An antibody facing this site on a VOC family protein from Alphaproteobacteria has a mixed chemical problem to solve. Aromatic and small nonpolar side chains, which favor burial, lie among charged ones, which need water or a polar partner.

Target sequence: MLGVALLKVPVTDIDHAVAFYEEALGLAARFVAAEYGWAQLDGASVAIALYVPGRGGGDRSPGGSVDFHLSHDRLDELLSTVRRAAPDAAIHDNDDGSRSLEFTDPDGNSIKVMQRG

Starting antibody Fv: VH: EVQLVESGGGLVKPGGSLRLSCAASGYTIDEGFTHWVRQAPGKGLEWIGYILAVLDKTHYNEKFKTRFTISVDKAKNSAYLQMNSLRAEDTAVYYCTRSSGRYRALDYWGQGTLVTVSS VL: DIQMTQSPSSLSASVGDRVTITCRASEDISKWLAWYQQKPGKVPKLLIYDASSLHTGVPSRFSGTGSGTDYTLTISSLQPEDVATYFCQQGRSYSRTFGQGTKLEIK

This is the structural model for those sequences.
Amino acid sequence: MLGVALLKVPVTDIDHAVAFYEEALGLAARFVAAEYGWAQLDGASVAIALYVPGRGGGDRSPGGSVDFHLSHDRLDELLSTVRRAAPDAAIHDNDDGSRSLEFTDPDGNSIKVMQRG
Amino acid sequence: EVQLVESGGGLVKPGGSLRLSCAASGYTIDEGFTHWVRQAPGKGLEWIGYILAVLDKTHYNEKFKTRFTISVDKAKNSAYLQMNSLRAEDTAVYYCTRSSGRYRALDYWGQGTLVTVSS
Amino acid sequence: DIQMTQSPSSLSASVGDRVTITCRASEDISKWLAWYQQKPGKVPKLLIYDASSLHTGVPSRFSGTGSGTDYTLTISSLQPEDVATYFCQQGRSYSRTFGQGTKLEIK
């Protein structure tokens, strides 16, 4: 059976990005190889990696679309935490009745967290 | 639980070759650095090198760079140390060990495997 | 390579004594310093990482301090089970290096 092994986010500075995702989303680093432009984050259902483009982990430029969404049970609780690192974070009530928390990381990557049912 | 188990040690004549294995369990070998460290009888610890499996990056102590090679087999969740042109001074217990980038320390160690290089 | 020099090479102390072991790096290692304990016939075990953080399960009588090039491991009250060789290790550079070890015995 196929599974998702890893989701990747391009960043410009590994240490800065690790700190941001820990503060905003509680995703602590599982390991950090900043000298190789790589880190992996723990705390989500699938491992999320951070990489600096062109150093073996991938080649996409930061600040583009992130092609996956996260989910969380309680967006209102998460919002206050996210805003400590991303003050412009906001919850959106979408036309189909769903809710999402949206913000950007330091490199302009757009992050969306959907409310779980 | 995280475990590392070395195997492949034994007696080898000078000039010979030997490949050591390090089987990891309790984590995926892509989740950090795998190091090899040796200890000659009655002596201290000597770092050989590491592999960062997820990016296939290696770094070696210059002393060993021309004779020793570290590799991984991700399907077997294992790392290897290929040792060539062995000499009597390579007699040691060989450990595989892991570091996470969180604190660059070697947090899990295998039991070691003895390599004896003798005529 | 960054050279790591431990002092002393060996020492004897009595149960209850405060023991200090030092480790000096040939250049600034920015607190990327670990300490290991190796009891006779056993494999090395991580005690302290990041110069001062205790690894899980390590007794609180062990502590680490230091910055720059100079680091110290302290055992506040020596116990019989602390008989071991202690190693420091720098993680600042790609090439990791260990100190030569300090052998600790009970008088």

Numbering is sequential along each chain. The site centers on the target's R30 to W38, where a strand leads into a loop carrying E35 and Y36. Every structure and outcome here is computed, and no affinity has been measured. Each design is compared with its parent, the best design up to that point.

## Design 1

Heavy-chain G32W, K57W and R104Y are predicted to be strongly deleterious. In the parent, G32 grazes the target's F31, K57 lies against its Y36, and R104 forms a salt bridge with its E35. Tyrosine cannot supply that positive charge, and the tryptophans may need more room than is available. The complex cannot be modelled reliably, so these explanations are inferences, and the starting design remains the parent.

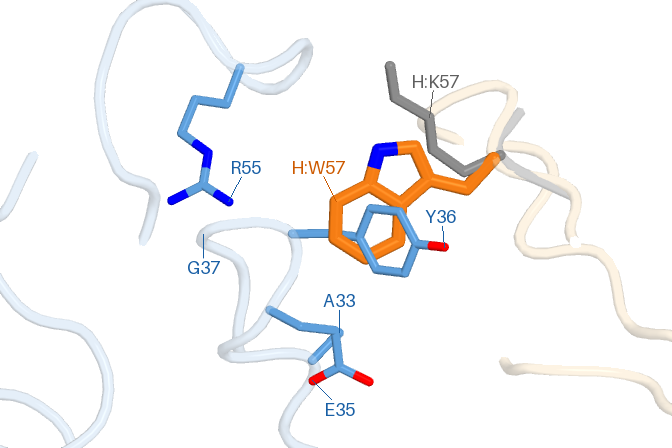
Heavy-chain K57W is overlaid on the parent's pose near target E35, Y36 and R55, with the old side chain gray, the new one orange and target residues blue. The close-ups each come from a single predicted structure, whose polar contacts are dashed; the text counts only contacts that most of the models share.

## Design 2

With heavy-chain E31S and G101F, the antibody is predicted to bind much worse. The parent's E31, in CDR-H1, lies along the target's R30 and pairs with its charge, while G101, in CDR-H3, skims the target's F31 and V32. Serine gives up both reach and charge, and phenylalanine may crowd the strand. No dependable pose emerges to separate these possibilities, and both changes are dropped.

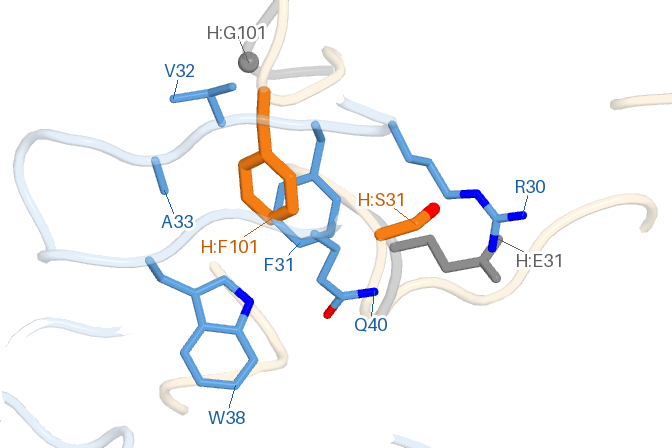
Heavy-chain G101F and E31S are overlaid on the parent's pose beside target R30, F31 and V32.

## Design 3

Heavy-chain L52F and L55Y make the modelled interaction far weaker. Both leucines are in CDR-H2, where L52 meets the target's F31 and Y36, and L55 meets its W38. Aromatic partners might seem natural here, but broad, rigid rings may fit less readily than leucine does. The new placement is too uncertain to confirm this, and the leucines stay.

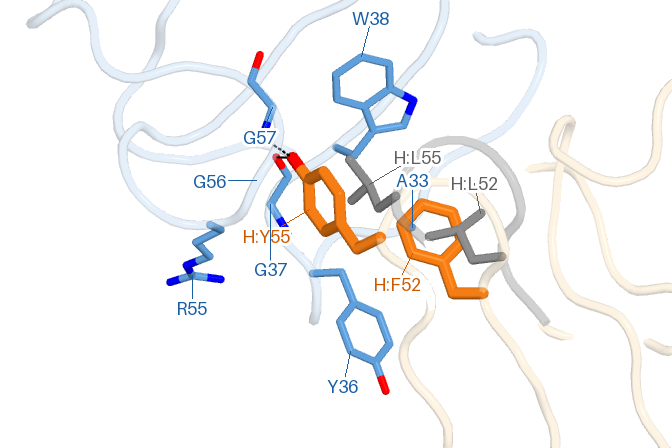
Heavy-chain L55Y and L52F are shown with target A33, Y36 and W38.

## Design 4

The design with heavy-chain F33Y and S100M is predicted to bind better. Y33 keeps the phenylalanine's contacts with the target's A33 and Y36, and adds a hydrogen bond to its E35. The hydroxyl suits a spot where nonpolar surface borders a carboxylate.

Where S100 meets only the target's F31, the longer M100 also reaches R30, and its backbone hydrogen-bonds to the backbone of the target's V32. Nearby, heavy-chain E31, L52 and R104 gain packing against the target's F31, A33 and E35, respectively. Either change could account for the gain, and both enter the new parent.

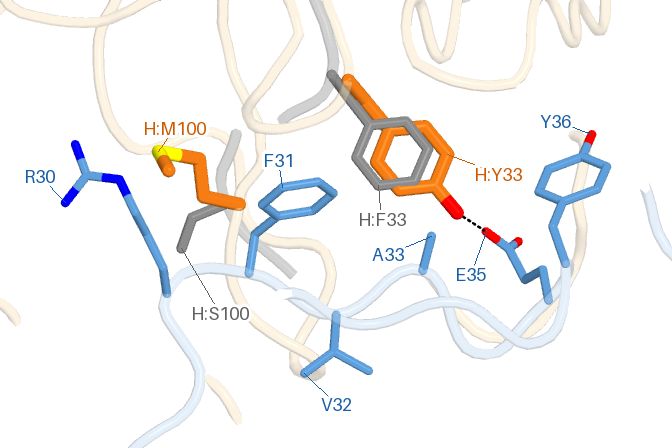
Heavy-chain F33Y and S100M are shown along target R30 to A33, E35 and Y36.

## Design 5

Heavy-chain Y33R and R104W are predicted to weaken binding sharply. Both parent residues engage the target's E35, Y33 through a hydrogen bond and R104 through a salt bridge. Arginine at 33 could in principle replace the lost charge, but it removes the ring that rests against the target's A33 and Y36. The model finds no convincing arrangement, and the parent is kept.

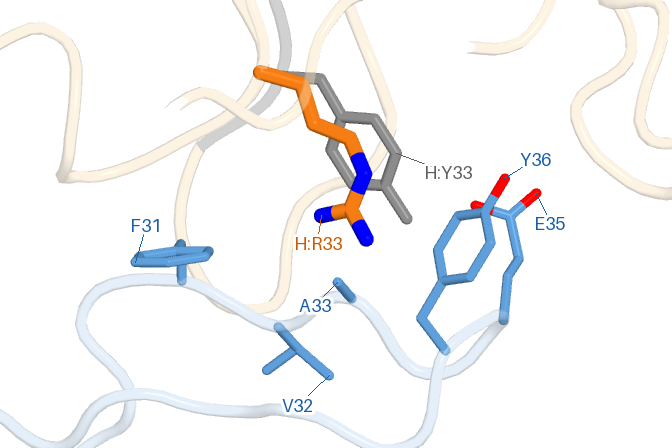
Heavy-chain Y33R is overlaid on the parent's pose near target A33, E35 and Y36.

## Design 6

Heavy-chain Y27K and L52A, with light-chain S93D, are predicted to bind far worse. Shortening L52 removes its packing against the target's A33 and Y36, leaving only a glancing contact with F31. K27 loses the tyrosine's faint contact with the target's R30, and D93 puts a negative charge near its E35.

Heavy-chain L55 gains the target's Y36, but heavy-chain E31, V54 and R104 each lose some packing. A gap at 52 plausibly loosens the interface, though charge repulsion may contribute. None of the changes is kept.

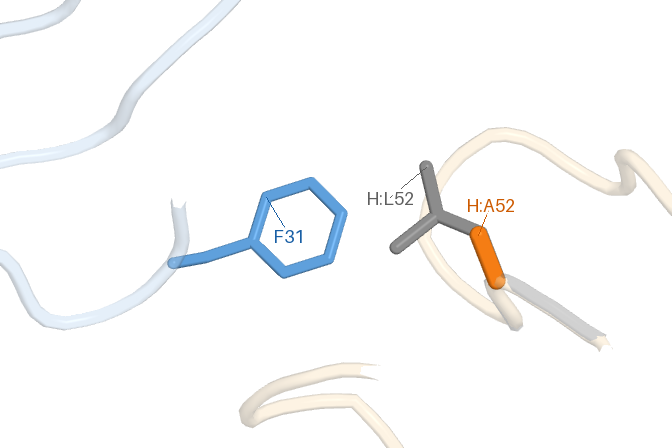
Heavy-chain L52A is shown near target F31, with the parent overlaid on the new pose.

## Design 7

Heavy-chain T28P and E31F are predicted to be beneficial. Heavy-chain F31 lies against the target's R30 and F31, as the glutamate does, but without the salt bridge. A ring can cover both an arginine side chain and an aromatic neighbor, which may be worth more than an exposed ion pair.

Position 28 makes no lasting contact before or after, although proline could stiffen CDR-H1. Heavy-chain V54 loses touch with the target's W38. The individual contributions are unresolved, and the pair is carried forward.

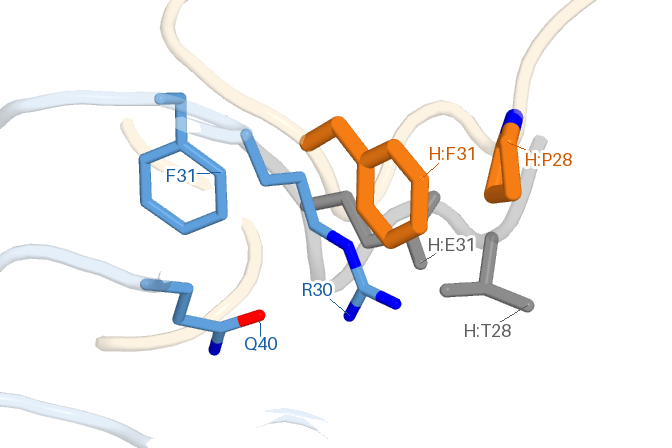
Heavy-chain E31F and T28P are shown with target R30, F31 and Q40.

## Design 8

After heavy-chain F31Y, L55I and R102Y, the modelled interaction gets much weaker. The parent's F31 covers the target's R30 and F31, its L55 meets W38, and its R102 rests against V32. The changes add a hydroxyl, move a branch point and replace a flexible cation with a ring. With no trustworthy pose, the cause stays open, and the parent stands.

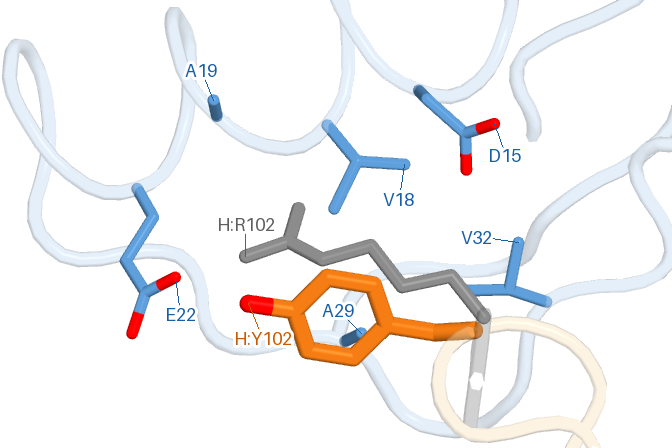
Heavy-chain R102Y is overlaid on the parent's pose near target D15, E22 and V32.

## Design 9

Heavy-chain K57R, H59N and R104Y bring a large drop in predicted binding. In the parent, K57 lies against the target's Y36 and H59 brushes it, while R104 pairs with E35. The new complex is poorly defined. As in designs 1 and 5, an aromatic replaces R104, which suggests that its salt bridge matters, although other changes accompany it each time. This set is discarded.

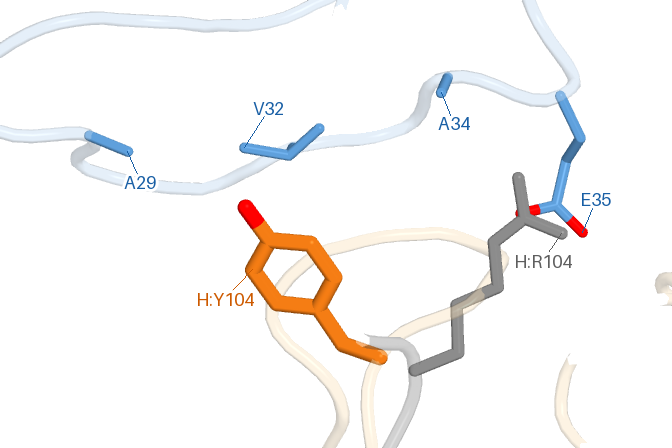
Heavy-chain R104Y is overlaid on the parent's pose near target V32, A34 and E35.

## Design 10

Combining heavy-chain F31E, Y33V and L52F is predicted to be highly deleterious. Glutamate at 31 is compatible with a pose in earlier designs, so suspicion falls more on the other changes. Valine lacks Y33's ring and its hydrogen bond to the target's E35, while F52 adds bulk where leucine meets the target's A33 and Y36. The new contacts cannot be established, and the parent is unchanged.

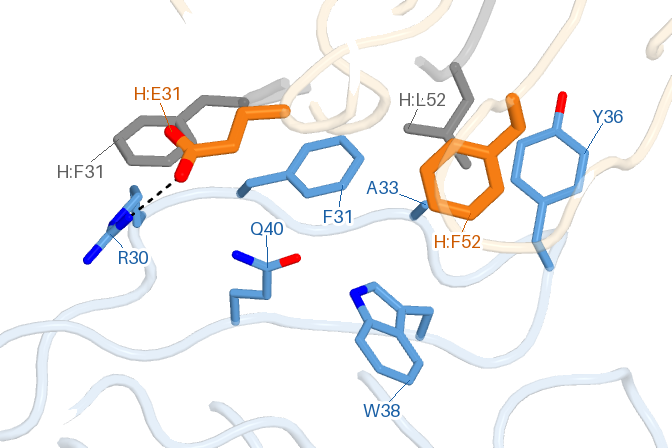
Heavy-chain L52F and F31E are shown with target R30, F31, A33 and Y36.

## Design 11

Heavy-chain F31Y with L55Y is predicted to bind much worse. Position 31 gains a hydroxyl beside the target's R30 and F31, and position 55 gains a ring beside its W38. Each change also appears in an earlier design with a large predicted loss, but neither is tested alone. Again no reliable pose results, and neither is adopted.

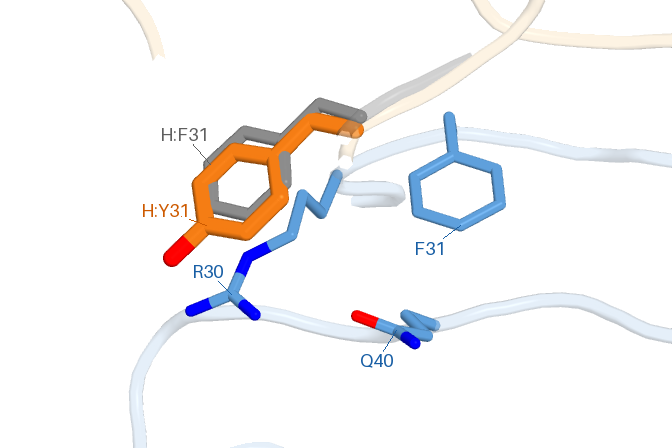
Heavy-chain F31Y is overlaid on the parent's pose beside target R30, F31 and Q40.

## Design 12

With heavy-chain A53L, L55M and A105E, the modelled interaction gets much stronger. L55 meets only the target's W38, whereas M55 spans Y36 and W38. Methionine is unbranched and flexible, which may help it settle against both rings. Light-chain Y94 also gains packing against the target's Y36.

Positions 53 and 105 have no persistent target contact in either form, so any effect from them is probably indirect, perhaps through loop shape. The contacts alone hardly explain so large a gain. All three changes pass into the new parent.

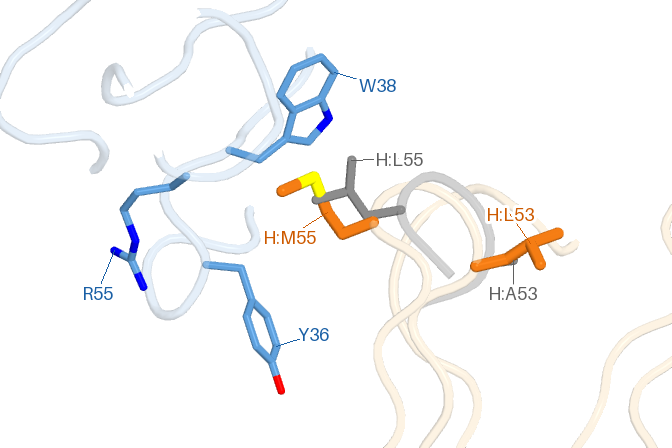
Heavy-chain L55M and A53L are shown with target Y36, W38 and R55.

## Design 13

Light-chain R92L and S95T are predicted to be neutral. Neither CDR-L3 position holds a contact with the target before or after, which fits the lack of an appreciable effect even though a charge is removed. The parent is retained.

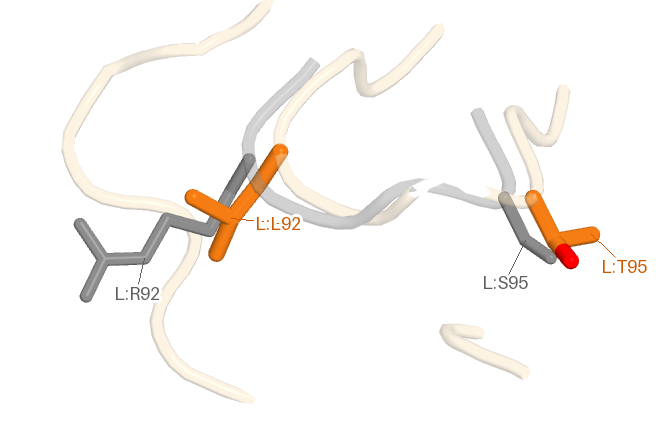
Light-chain R92L and S95T are shown, with no target residue close enough to draw.

## Design 14

Heavy-chain V54E and R102D, together with light-chain R96Y, are predicted to bind far worse. In the parent, V54 touches the target's F31, R102 lies against its D15 and V32 and hydrogen-bonds to the D15 backbone, and R96 forms a salt bridge with its E35.

The changes put a charge against a nonpolar ring, bring an acid toward another acid and remove an ion pair. Any of these could be costly, but the pose is too uncertain to say which. All are dropped.

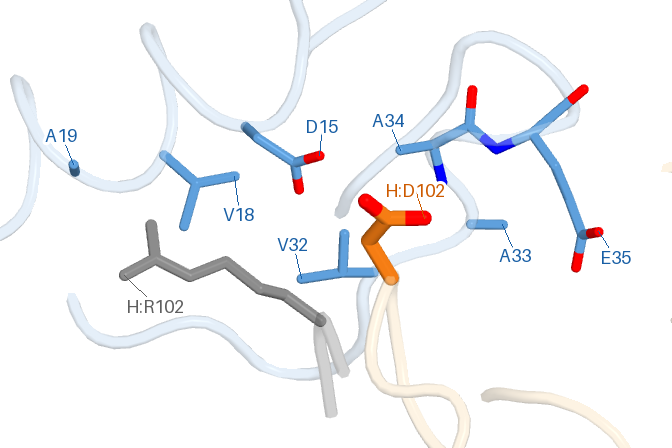
Heavy-chain R102D is overlaid on the parent's pose near target D15, A19 and V32.

## Design 15

The modelled interaction gets weaker with heavy-chain M55L and light-chain R96K. L55 still reaches the target's Y36 and W38, and K96 still pairs with its E35, so the contacts leave the loss unexplained. Methionine may fit the rings more closely, or arginine's broad guanidinium may hold the carboxylate better. The parent keeps both M55 and R96.

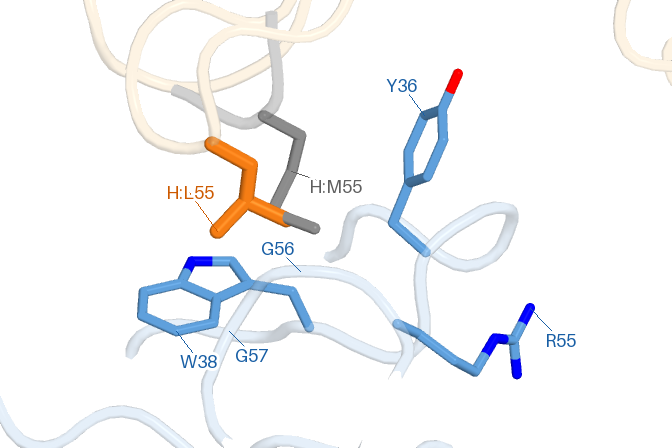
Heavy-chain M55L is shown beside target Y36, W38 and R55.

## Design 16

Heavy-chain D30S, G32P and Y50F are predicted to be deleterious. Without its hydroxyl, position 50 loses the hydrogen bond to the target's Y36 and only skims that residue and E35. S30 loses a marginal contact with the target's F31, while P32 keeps one.

Heavy-chain Y33 and L52 also come away from the target's Y36, and L52 from its A33. Heavy-chain L52 and M55 now meet the target's F31, and R102 pairs with its E22. This shift suggests that Y50 helps position the interface, though proline could also distort CDR-H1. The parent stays.

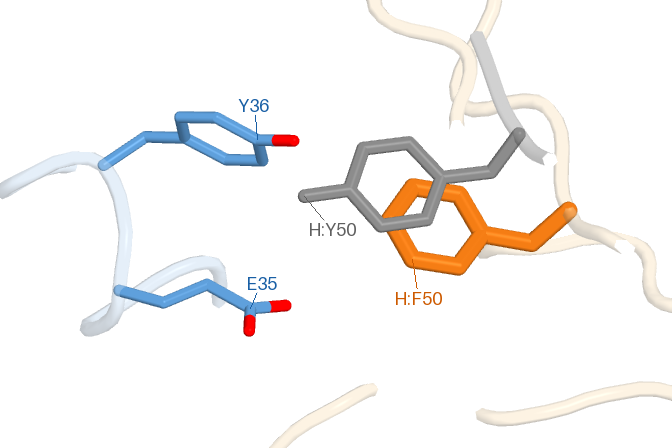
Heavy-chain Y50F is shown with target E35 and Y36.

## Design 17

Heavy-chain D30Y and G32P, plus light-chain R96L, are predicted to bind much worse. The parent's D30 and G32 only graze the target's F31, whereas R96 forms a salt bridge with its E35 that leucine cannot make. No credible pose is found. Since design 16 retains a pose with P32, the lost charge or the bulk of Y30 is the likelier extra problem. These changes are also left out.

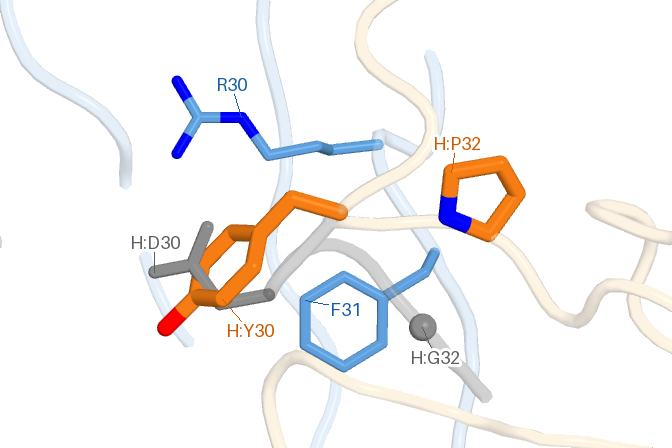
Heavy-chain G32P and D30Y are shown beside target R30 and F31.

## What this target wants

Design 12 is the best overall. It is predicted to bind far better than the start, with a confidently modelled interface, and carries heavy-chain T28P, E31F, F33Y, A53L, L55M, S100M and A105E on an unchanged light chain.

Final sequence: VH: EVQLVESGGGLVKPGGSLRLSCAASGYPIDFGYTHWVRQAPGKGLEWIGYILLVMDKTHYNEKFKTRFTISVDKAKNSAYLQMNSLRAEDTAVYYCTRSMGRYRELDYWGQGTLVTVSS VL: DIQMTQSPSSLSASVGDRVTITCRASEDISKWLAWYQQKPGKVPKLLIYDASSLHTGVPSRFSGTGSGTDYTLTISSLQPEDVATYFCQQGRSYSRTFGQGTKLEIK

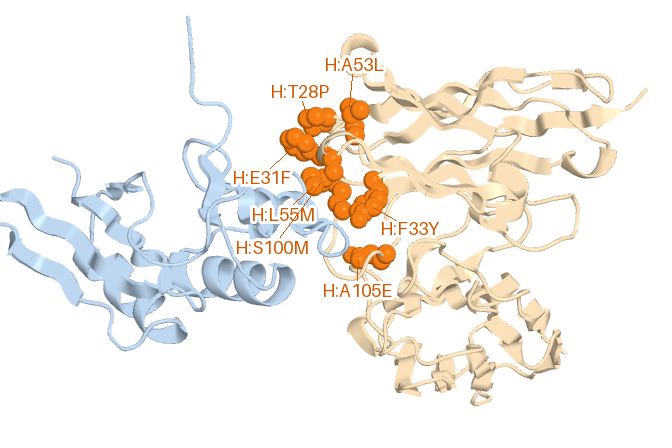
The final complex is shown with the target pale blue, the antibody pale orange and side chains that differ from the start as orange spheres.

The predictions favor nonpolar cover for the target's strand, with heavy-chain F31 against its R30 and F31, and heavy-chain V54 and M100 also meeting that target ring. M100 adds a backbone hydrogen bond to the target's V32, beside which heavy-chain R102 reaches toward D15.

Around the target's Y36, they favor hydroxyl-bearing rings at heavy-chain 33 and 50, leucine at 52, a flexible methionine at 55 that also meets W38, and the long side chain of K57. For the target's E35, they favor arginines at heavy-chain 104 and light-chain 96, supported by a side-chain hydrogen bond from heavy-chain Y33 and one to the E35 backbone from light-chain Y94.

The predictions argue against removing those arginines, placing acids near the target's D15 or E35, shrinking heavy-chain 52, or putting rings at heavy-chain 52 and 55. Every design combines changes, so these preferences are best supported as a set and remain inferences for any single position.